Mutating a nanobody against a helix-hairpin-helix protein

The target is a helix-hairpin-helix domain-containing protein from Acidobacteriota, possibly just one domain of it.

Target sequence: MPSENQIAISESAINVNNASLKELEKLPRVGEKIARRIIEHREKFGSFRRAEHLLLIDGISDANFREMKNFVRVE

Starting nanobody (VHH), numbered sequentially like the target: QVQLQESGGGLVQAGGSLRLSCAASGTSLNIEYSGWYRQAPGKERELVASIESPDFPIYADSVKGRFTISRDNAKNTVYLQMNSLKPEDTAVYYCAVIVLRRGNPGDLSAYWGQGTQVTVSS

Here is the predicted structure of the unmutated complex.
Amino acid sequence: MPSENQIAISESAINVNNASLKELEKLPRVGEKIARRIIEHREKFGSFRRAEHLLLIDGISDANFREMKNFVRVE
Amino acid sequence: QVQLQESGGGLVQAGGSLRLSCAASGTSLNIEYSGWYRQAPGKERELVASIESPDFPIYADSVKGRFTISRDNAKNTVYLQMNSLKPEDTAVYYCAVIVLRRGNPGDLSAYWGQGTQVTVSS
């Protein structure tokens, strides 16, 4: 399988700055509570400027972020 | 690998001031983000102020105009100047940093301090 499949997966990556609650819940180990915290953060403090800032969300561990980082983008 | 030491908390009268410090120590520190968070009893932890590289400070609405975040990159230290303190500012204040590792792109970690108590009496 060529690298174009990775591009299609990357284009389906979830934009944490505009994703809905249901879209955020598709992320590995992200349930409703963590998804609400992501939305609350971006609404109160503005858009995430880097994907790594998700590590500051209560409930997202280092291991969890390493698992999800290939499924998120920041625009 | 990264150790955070908070200091500067304590008991203060309403209207008073405190300056919190958070010193980061460790090898090969490339701190991209520093933040101050607080947690009052029975409440969730909340962001108070943050600063990232290059300097881009962000404040919670409840502290704007009263608190100032700053950093000293030579000392790997972030400060929170807290003026016009109110009883509702009473909380344990935690420092957090995100370290960018130069040898391992995408190998990032957040580190948290153990917290420093700030108590504001009326």
């Amino acid at each position: 399988m060529p690298s174009e499949n990775q591009i299609a997966i990357s284009e389906s990556a979830i934009n944490v700055n505009n994703a809905s609650l249901k879209e955020l819940e598709k992320l590995p180990r992200v349930g409703e509570k963590i998804a609400r915290r992501i939305i609350e953060h971006r609404e109160k403090f503005g858009s995430f400027r880097r994907a790594e800032h998700l590590l500051l969300i209560d409930g997202i561990s280092d291991a969890n972020f390493r698992e999800m980082k290939n499924f998120v983008r920041v625009e | 690998q990264v150790q955070l030491q908070e200091s500067g908390g304590g008991l203060v009268q309403a209207g008073g001031s405190l300056r919190l410090s958070c010193a980061a120590s460790g090898t090969s520190l490339n701190i991209e983000y520093s933040g101050w968070y607080r947690q009052a009893p029975g409440k969730e932890r909340e962001l108070v102020a943050s600063i990232e590289s290059p300097d881009f400070p962000i404040y919670a609405d409840s502290v704007k105009g009263r608190f100032t975040i700053s950093r000293d990159n030579a000392k790997n230290t972030v400060y929170l100047q807290m003026n016009s303190l109110k009883p509702e500012d009473t909380a344990v204040y935690y420092c957090a940093v995100i370290v960018l590792r130069r040898g391992n792109p995408g190998d990032l970690s957040a580190y948290w301090g153990q917290g420093t108590q700030v108590t504001v009496s009326s």

All structures and outcomes here come from computer prediction, and real binding may differ.

Round 1. Does I98E, in CDR3 of the nanobody, favour or disfavour binding?

Prediction: It disfavours binding. The mutation swaps a hydrophobic side chain for an acid. The model cannot place either version on the target with confidence, so there are no contacts to explain the drop. The starting design remains the current lead.

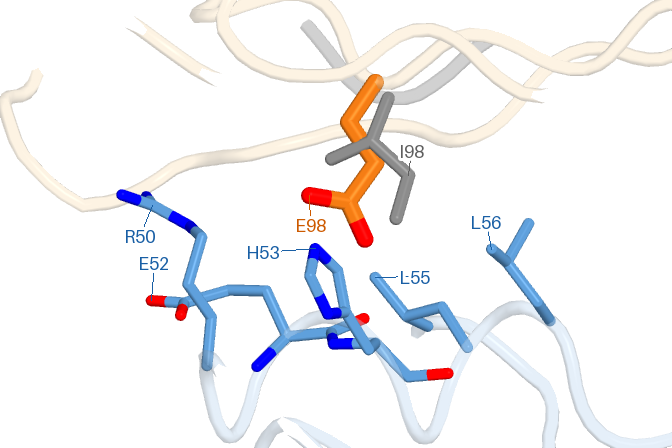
I98E near target R50, E52, H53, L55 and L56, with the old side chain gray, the new one orange and target residues blue. Each close-up shows one of several predicted models, with close polar atoms joined by dashes; only those that persist from model to model count as bonds in the text.

Round 2. Does S109Y, also in CDR3, improve binding?

Prediction: Yes. With serine the nanobody has no reliable placement, whereas with tyrosine it settles onto the target, the new side chain lying against target D62. The ring probably supplies contact surface that serine lacks. S109Y is carried forward into the current lead.

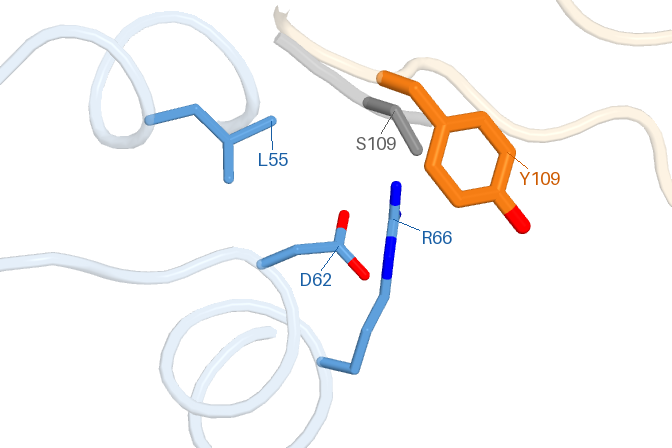
S109Y with target L55, D62 and R66.

Round 3. Is the CDR2 pair F56I/I58F positive, negative or null for affinity?

Prediction: Strongly negative, most likely. In the current lead, binder F56 rests against target R49, and binder I58 against target F45. Exchanging them leaves no trustworthy pose. Both positions stay hydrophobic, which suggests that shape matters, though neither mutation can be blamed individually.

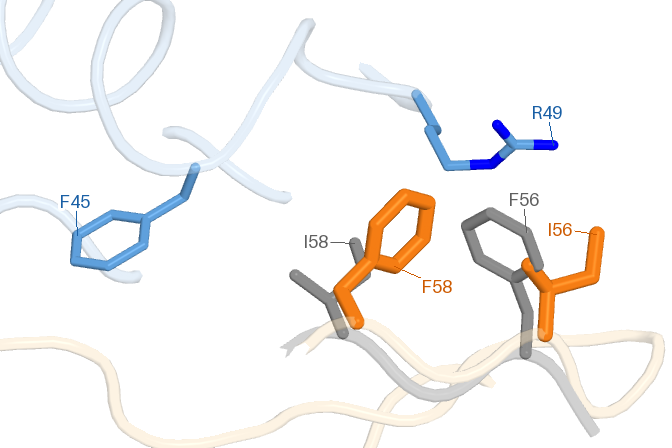
F56I/I58F with target F45 and R49.

Round 4. What is the call on A96S, at the base of CDR3: keep, cut or indifferent?

Prediction: Cut; binding worsens sharply. The alanine only grazes target L56, yet with serine the model no longer finds a convincing complex. So light a contact explains little. A hydroxyl may be unwelcome beside the leucine, or may disturb the base of the loop.

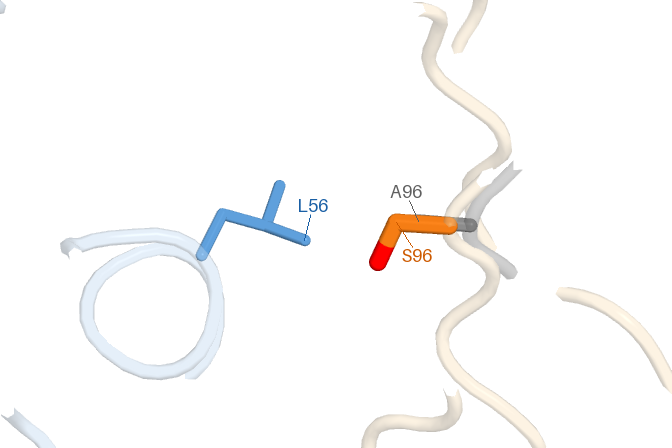
A96S with target L56.

Round 5. Is Y109V favourable or unfavourable for binding?

Prediction: Unfavourable. The tyrosine reaches target D62, while valine makes no lasting contact and is probably too short. Elsewhere, binder E32 loses its hydrogen bond to target H53, and binder R45 comes away from target D58. Tyrosine stays.

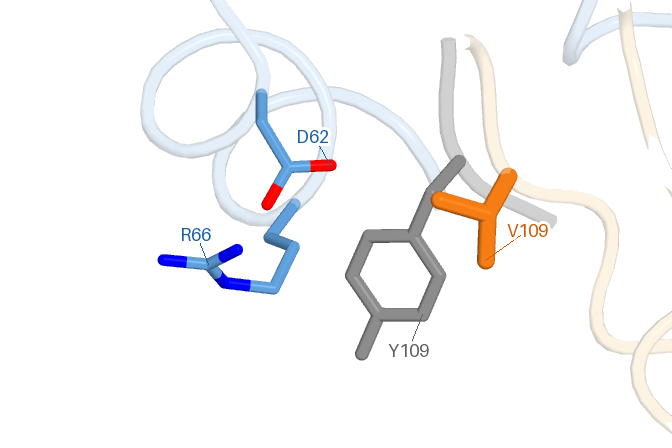
Y109V with target D62 and R66.

Round 6. Does I98Y make the nanobody bind better?

Prediction: No, it is roughly neutral. The isoleucine sits against target H53 and L56. Tyrosine instead touches target L55 and hydrogen-bonds to its backbone. Binder Y33 and Y37 also gain hydrogen bonds to the target backbone, but binder E32 loses its bond to target H53, and some packing is rearranged. Gains and losses appear to cancel, and the current lead keeps I98.

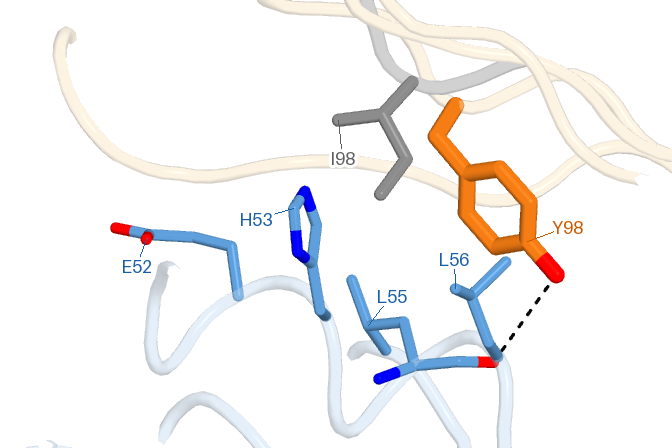
I98Y with target E52, H53, L55 and L56.

Round 7. How does Y33V, in CDR1, rate for affinity: positive, negative or null?

Prediction: Very negative, most likely. The tyrosine covers target H53 and L56, a patch well suited to a broad aromatic ring. With valine the pose becomes unreliable, presumably because the small branched side chain cannot span both residues.

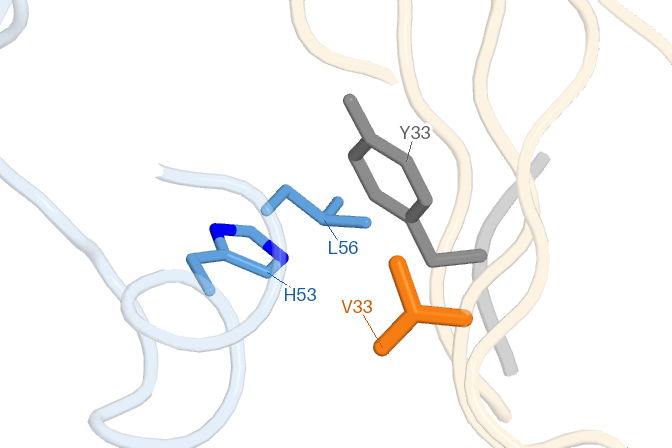
Y33V with target H53 and L56.

Round 8. Keep, cut or indifferent on E32R/Y109L?

Prediction: Keep; binding improves. In CDR1, binder E32 forms a salt bridge with target R50 and a hydrogen bond to target H53. Arginine gives these up and pairs with target E52, despite lying near the like charge of target R50. Leucine at 109 preserves the contact with target D62. Meanwhile binder I98 extends its contacts to target E52 and L55, and binder D107 gains a salt bridge to target R66. The credit cannot be divided, and both mutations join the current lead.

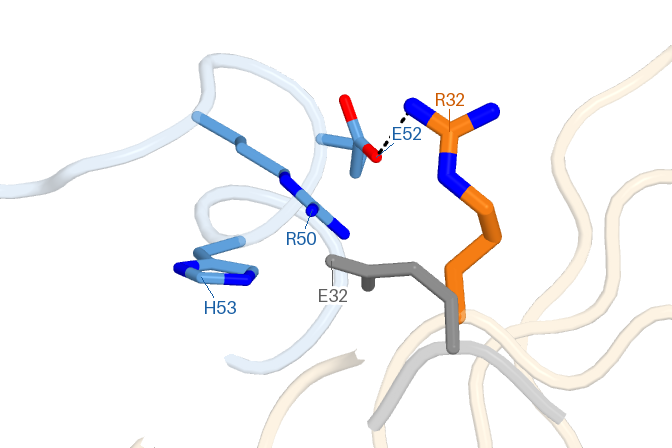
E32R with target R50, E52 and H53.

Round 9. Does I58V help or hinder binding?

Prediction: It hinders binding considerably. Both isoleucine and valine touch target F45, so the contacts do not account for a drop this large. One possibility is that valine, a carbon shorter, covers the ring less well.

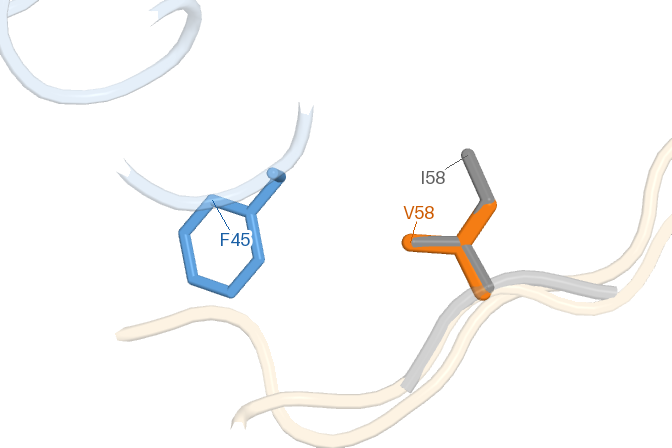
I58V with target F45.

Round 10. Is binding improved by D107A, in CDR3?

Prediction: No, it becomes much worse. Alanine removes the carboxylate that pairs with target R66, and the model loses confidence in the whole complex. The salt bridge plausibly anchors this part of the loop.

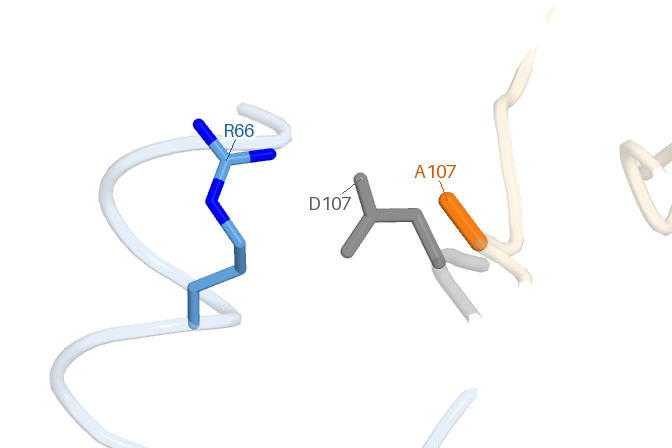
D107A with target R66.

Round 11. For affinity, is the binder's CDR2 mutation E52D positive, negative or null?

Prediction: Positive, most likely. Both acids form salt bridges with target R49 and R50. Glutamate also leans on target R49 and hydrogen-bonds to target H53, whereas aspartate simply nestles against that histidine. The shorter side chain may hold the same charge pairing with less flexibility to lose. E52D enters the current lead.

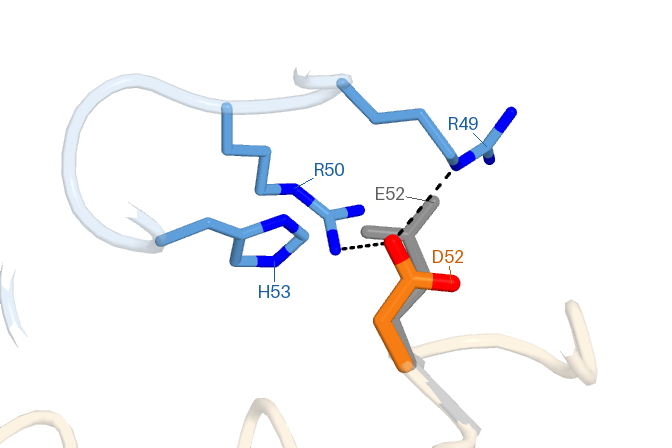
Binder E52D with target R49, R50 and H53.

Round 12. What is the verdict on Y59R, in CDR2: keep, cut or indifferent?

Prediction: Cut; binding is far weaker. Either side chain only brushes target F45, so the contacts offer no explanation. The tyrosine might support the nanobody's own structure, or the added positive charge might be unwelcome near an arginine-rich surface.

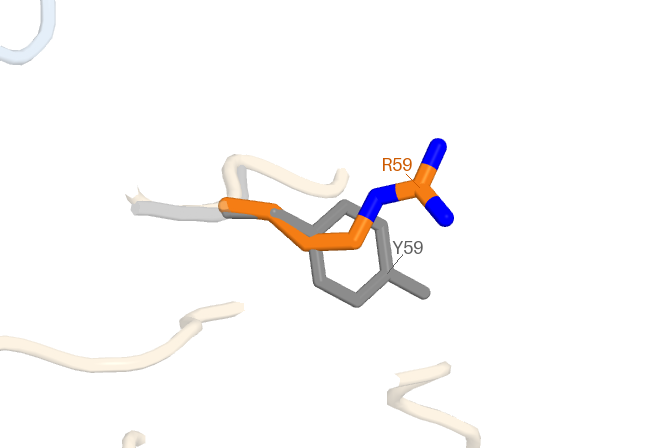
Y59R, with no target residue close enough to be drawn.

Round 13. Does P54D/L109F favour or disfavour binding?

Prediction: It does neither. In CDR2, the proline hardly meets target R50, while aspartate forms salt bridges with target R49 and R50. Phenylalanine at 109 touches target R66 as well as D62, and binder D107 gains a salt bridge to target K69. However, binder D52 loses its links to target R50 and H53, and the backbone of binder S53 lets go of target R50. The new acid seems to compete with its neighbours for that arginine. The current lead is unchanged.

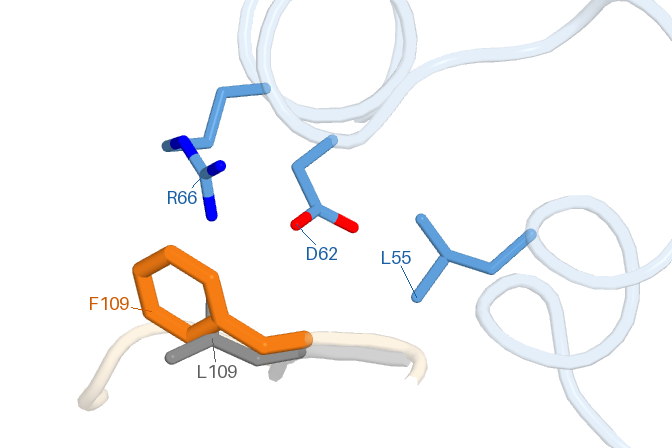
L109F with target L55, D62 and R66.

Round 14. Does the CDR3 pair L100Y/L109F strengthen binding?

Prediction: No, it weakens binding greatly. Position 100 makes no steady contact with either side chain, and 109 still meets target D62. The losses lie elsewhere: binder I58 and A60 leave target F45, and binder D107 parts from target R66. Together, the two bulkier residues may change how the nanobody sits.

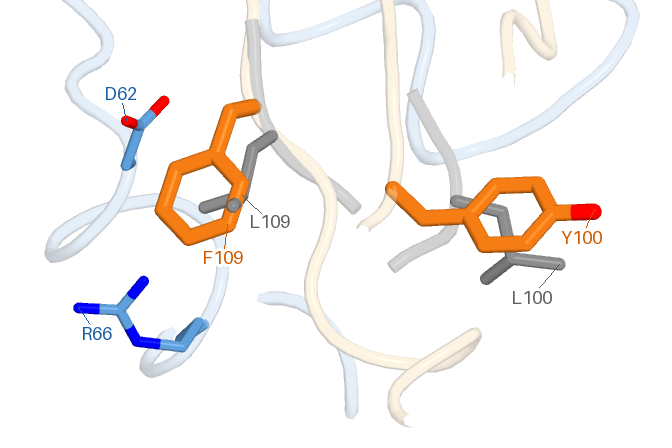
L100Y/L109F with target D62 and R66.

Round 15. Would you rate I58R positive, negative or null for affinity?

Prediction: Null, most likely. Arginine keeps the contact with target F45, adds one with target R49 and hydrogen-bonds to the backbone of target S47. Its long stem may stand in for isoleucine as valine cannot, while the charge near target R49 may offset the extra contacts. I58 stays.

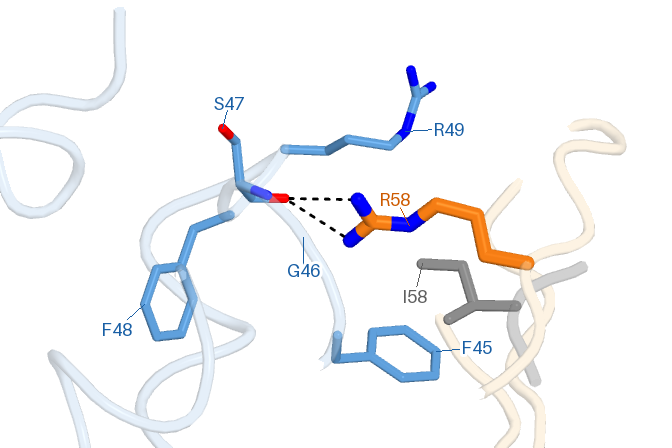
I58R with target F45, S47 and R49.

Round 16. Is R32P/L108D a keep, a cut or a matter of indifference?

Prediction: Cut; binding worsens. Binder R32 and L108 both contact target E52, and neither replacement does. Proline has no steady partner. In CDR3, the new aspartate pairs with target R66 but sits against the like-charged target D62, and binder D107 loses its own bridge to that arginine. Binder L100 and L109 pick up contacts, apparently too little to compensate. Either mutation could be responsible.

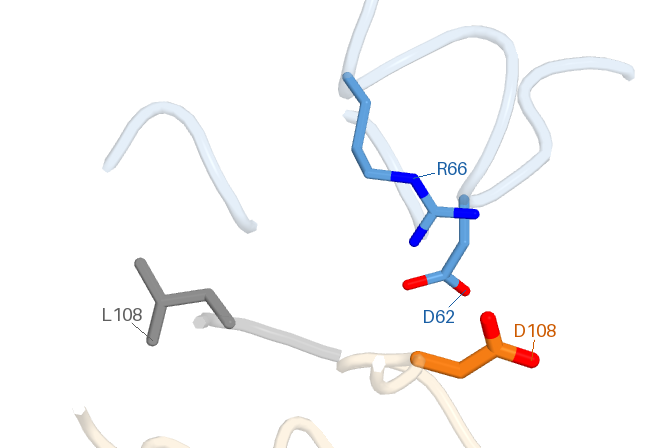
L108D with target D62 and R66, the old binder laid onto the new pose.

Round 17. Does A110R, in CDR3, work for or against binding?

Prediction: Strongly against. The backbone hydrogen bond to target D62 survives, and arginine adds bonds to the backbone of target L55, I57 and I60. But amid other shifts, binder Y33 leaves target L56, and binder D52 loses target R50 and H53. Accommodating the long side chain probably displaces the nanobody from a better fit.

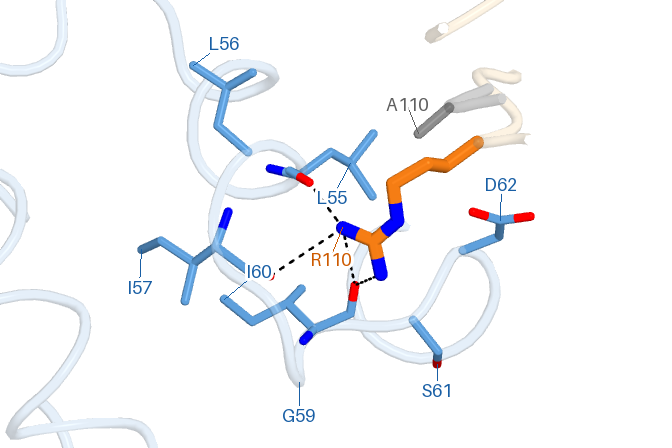
A110R with target L55, I57, I60 and D62.

Round 18. Does L109F on its own improve binding?

Prediction: No, it makes binding worse. Both side chains lie against target D62, so the contacts do not reveal why. Set beside rounds 13 and 14, this suggests that P54D offsets the cost of phenylalanine, while L100Y adds to it. Leucine stays.

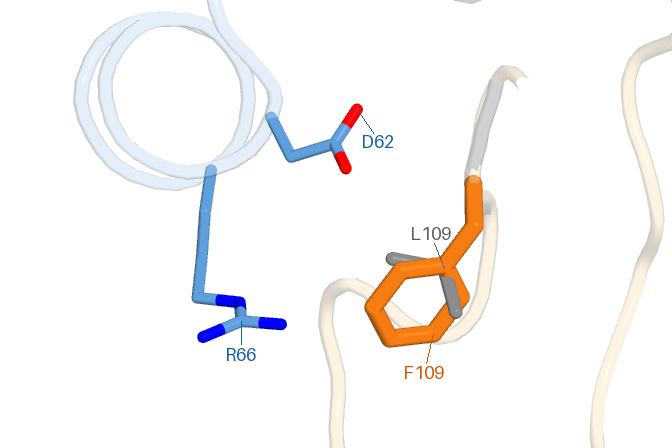
L109F with target D62 and R66.

Round 19. Is P54D/A110R positive, negative or null for affinity?

Prediction: Heavily negative, most likely. The new aspartate pairs with target R50, and the arginine trades the backbone bond to target D62 for bonds to the backbone of target L55 and I60. Binder D52 and S53 again lose target R50. Since A110R alone is also very harmful, it is the likelier cause, and P54D does not rescue it.

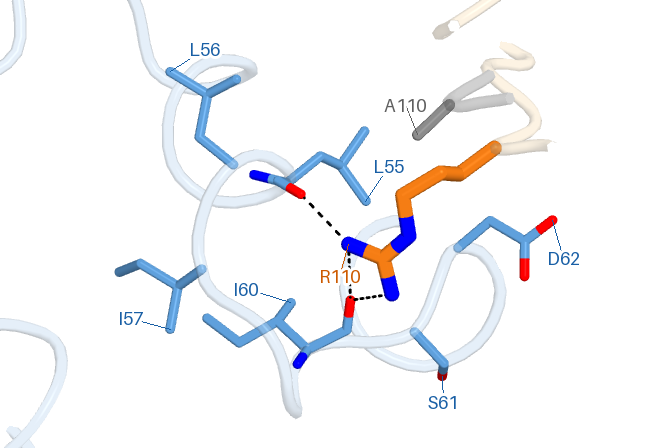
A110R with target L55, I60 and D62.

The best design overall is the lead from round 11, which differs from the start by E32R/E52D/S109L. It has a confidently modelled interface and far better predicted binding.

Final sequence: QVQLQESGGGLVQAGGSLRLSCAASGTSLNIRYSGWYRQAPGKERELVASIDSPDFPIYADSVKGRFTISRDNAKNTVYLQMNSLKPEDTAVYYCAVIVLRRGNPGDLLAYWGQGTQVTVSS

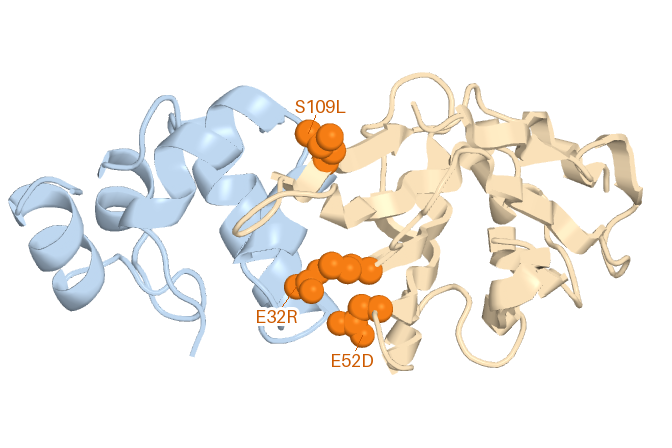
The whole final complex, with the target pale blue, the binder pale orange and side chains that differ from the start as orange spheres.

What does this target want from a binder? The predictions favour aromatic and hydrophobic cover for its helical surface. Binder Y33 and I98 lie over target H53 and L56, with the untested framework residues Y37 and W112 also meeting that leucine. Binder L47, I58 and A60 gather around target F45. Position 58 seems to need reach, accepting arginine but not valine. Against target D62, binder position 109 does well with leucine, and tyrosine there beats serine or valine.

Around this core, the predictions favour well-placed charges: aspartate at binder position 52 for target R49 and R50, and at 107 for target R66. Binder F56 also lies against target R49, binder E44 pairs with target R37, and binder R32 pairs with target E52, although its benefit is seen only together with L109.

The predictions argue against shrinking binder Y33 or I58, removing the acid at 107, or putting serine at 96, glutamate at 98, arginine at 59 or 110, or phenylalanine alone at 109. Extra hydrogen bonds and salt bridges bring no predicted gain in these rounds when they come at the expense of established contacts.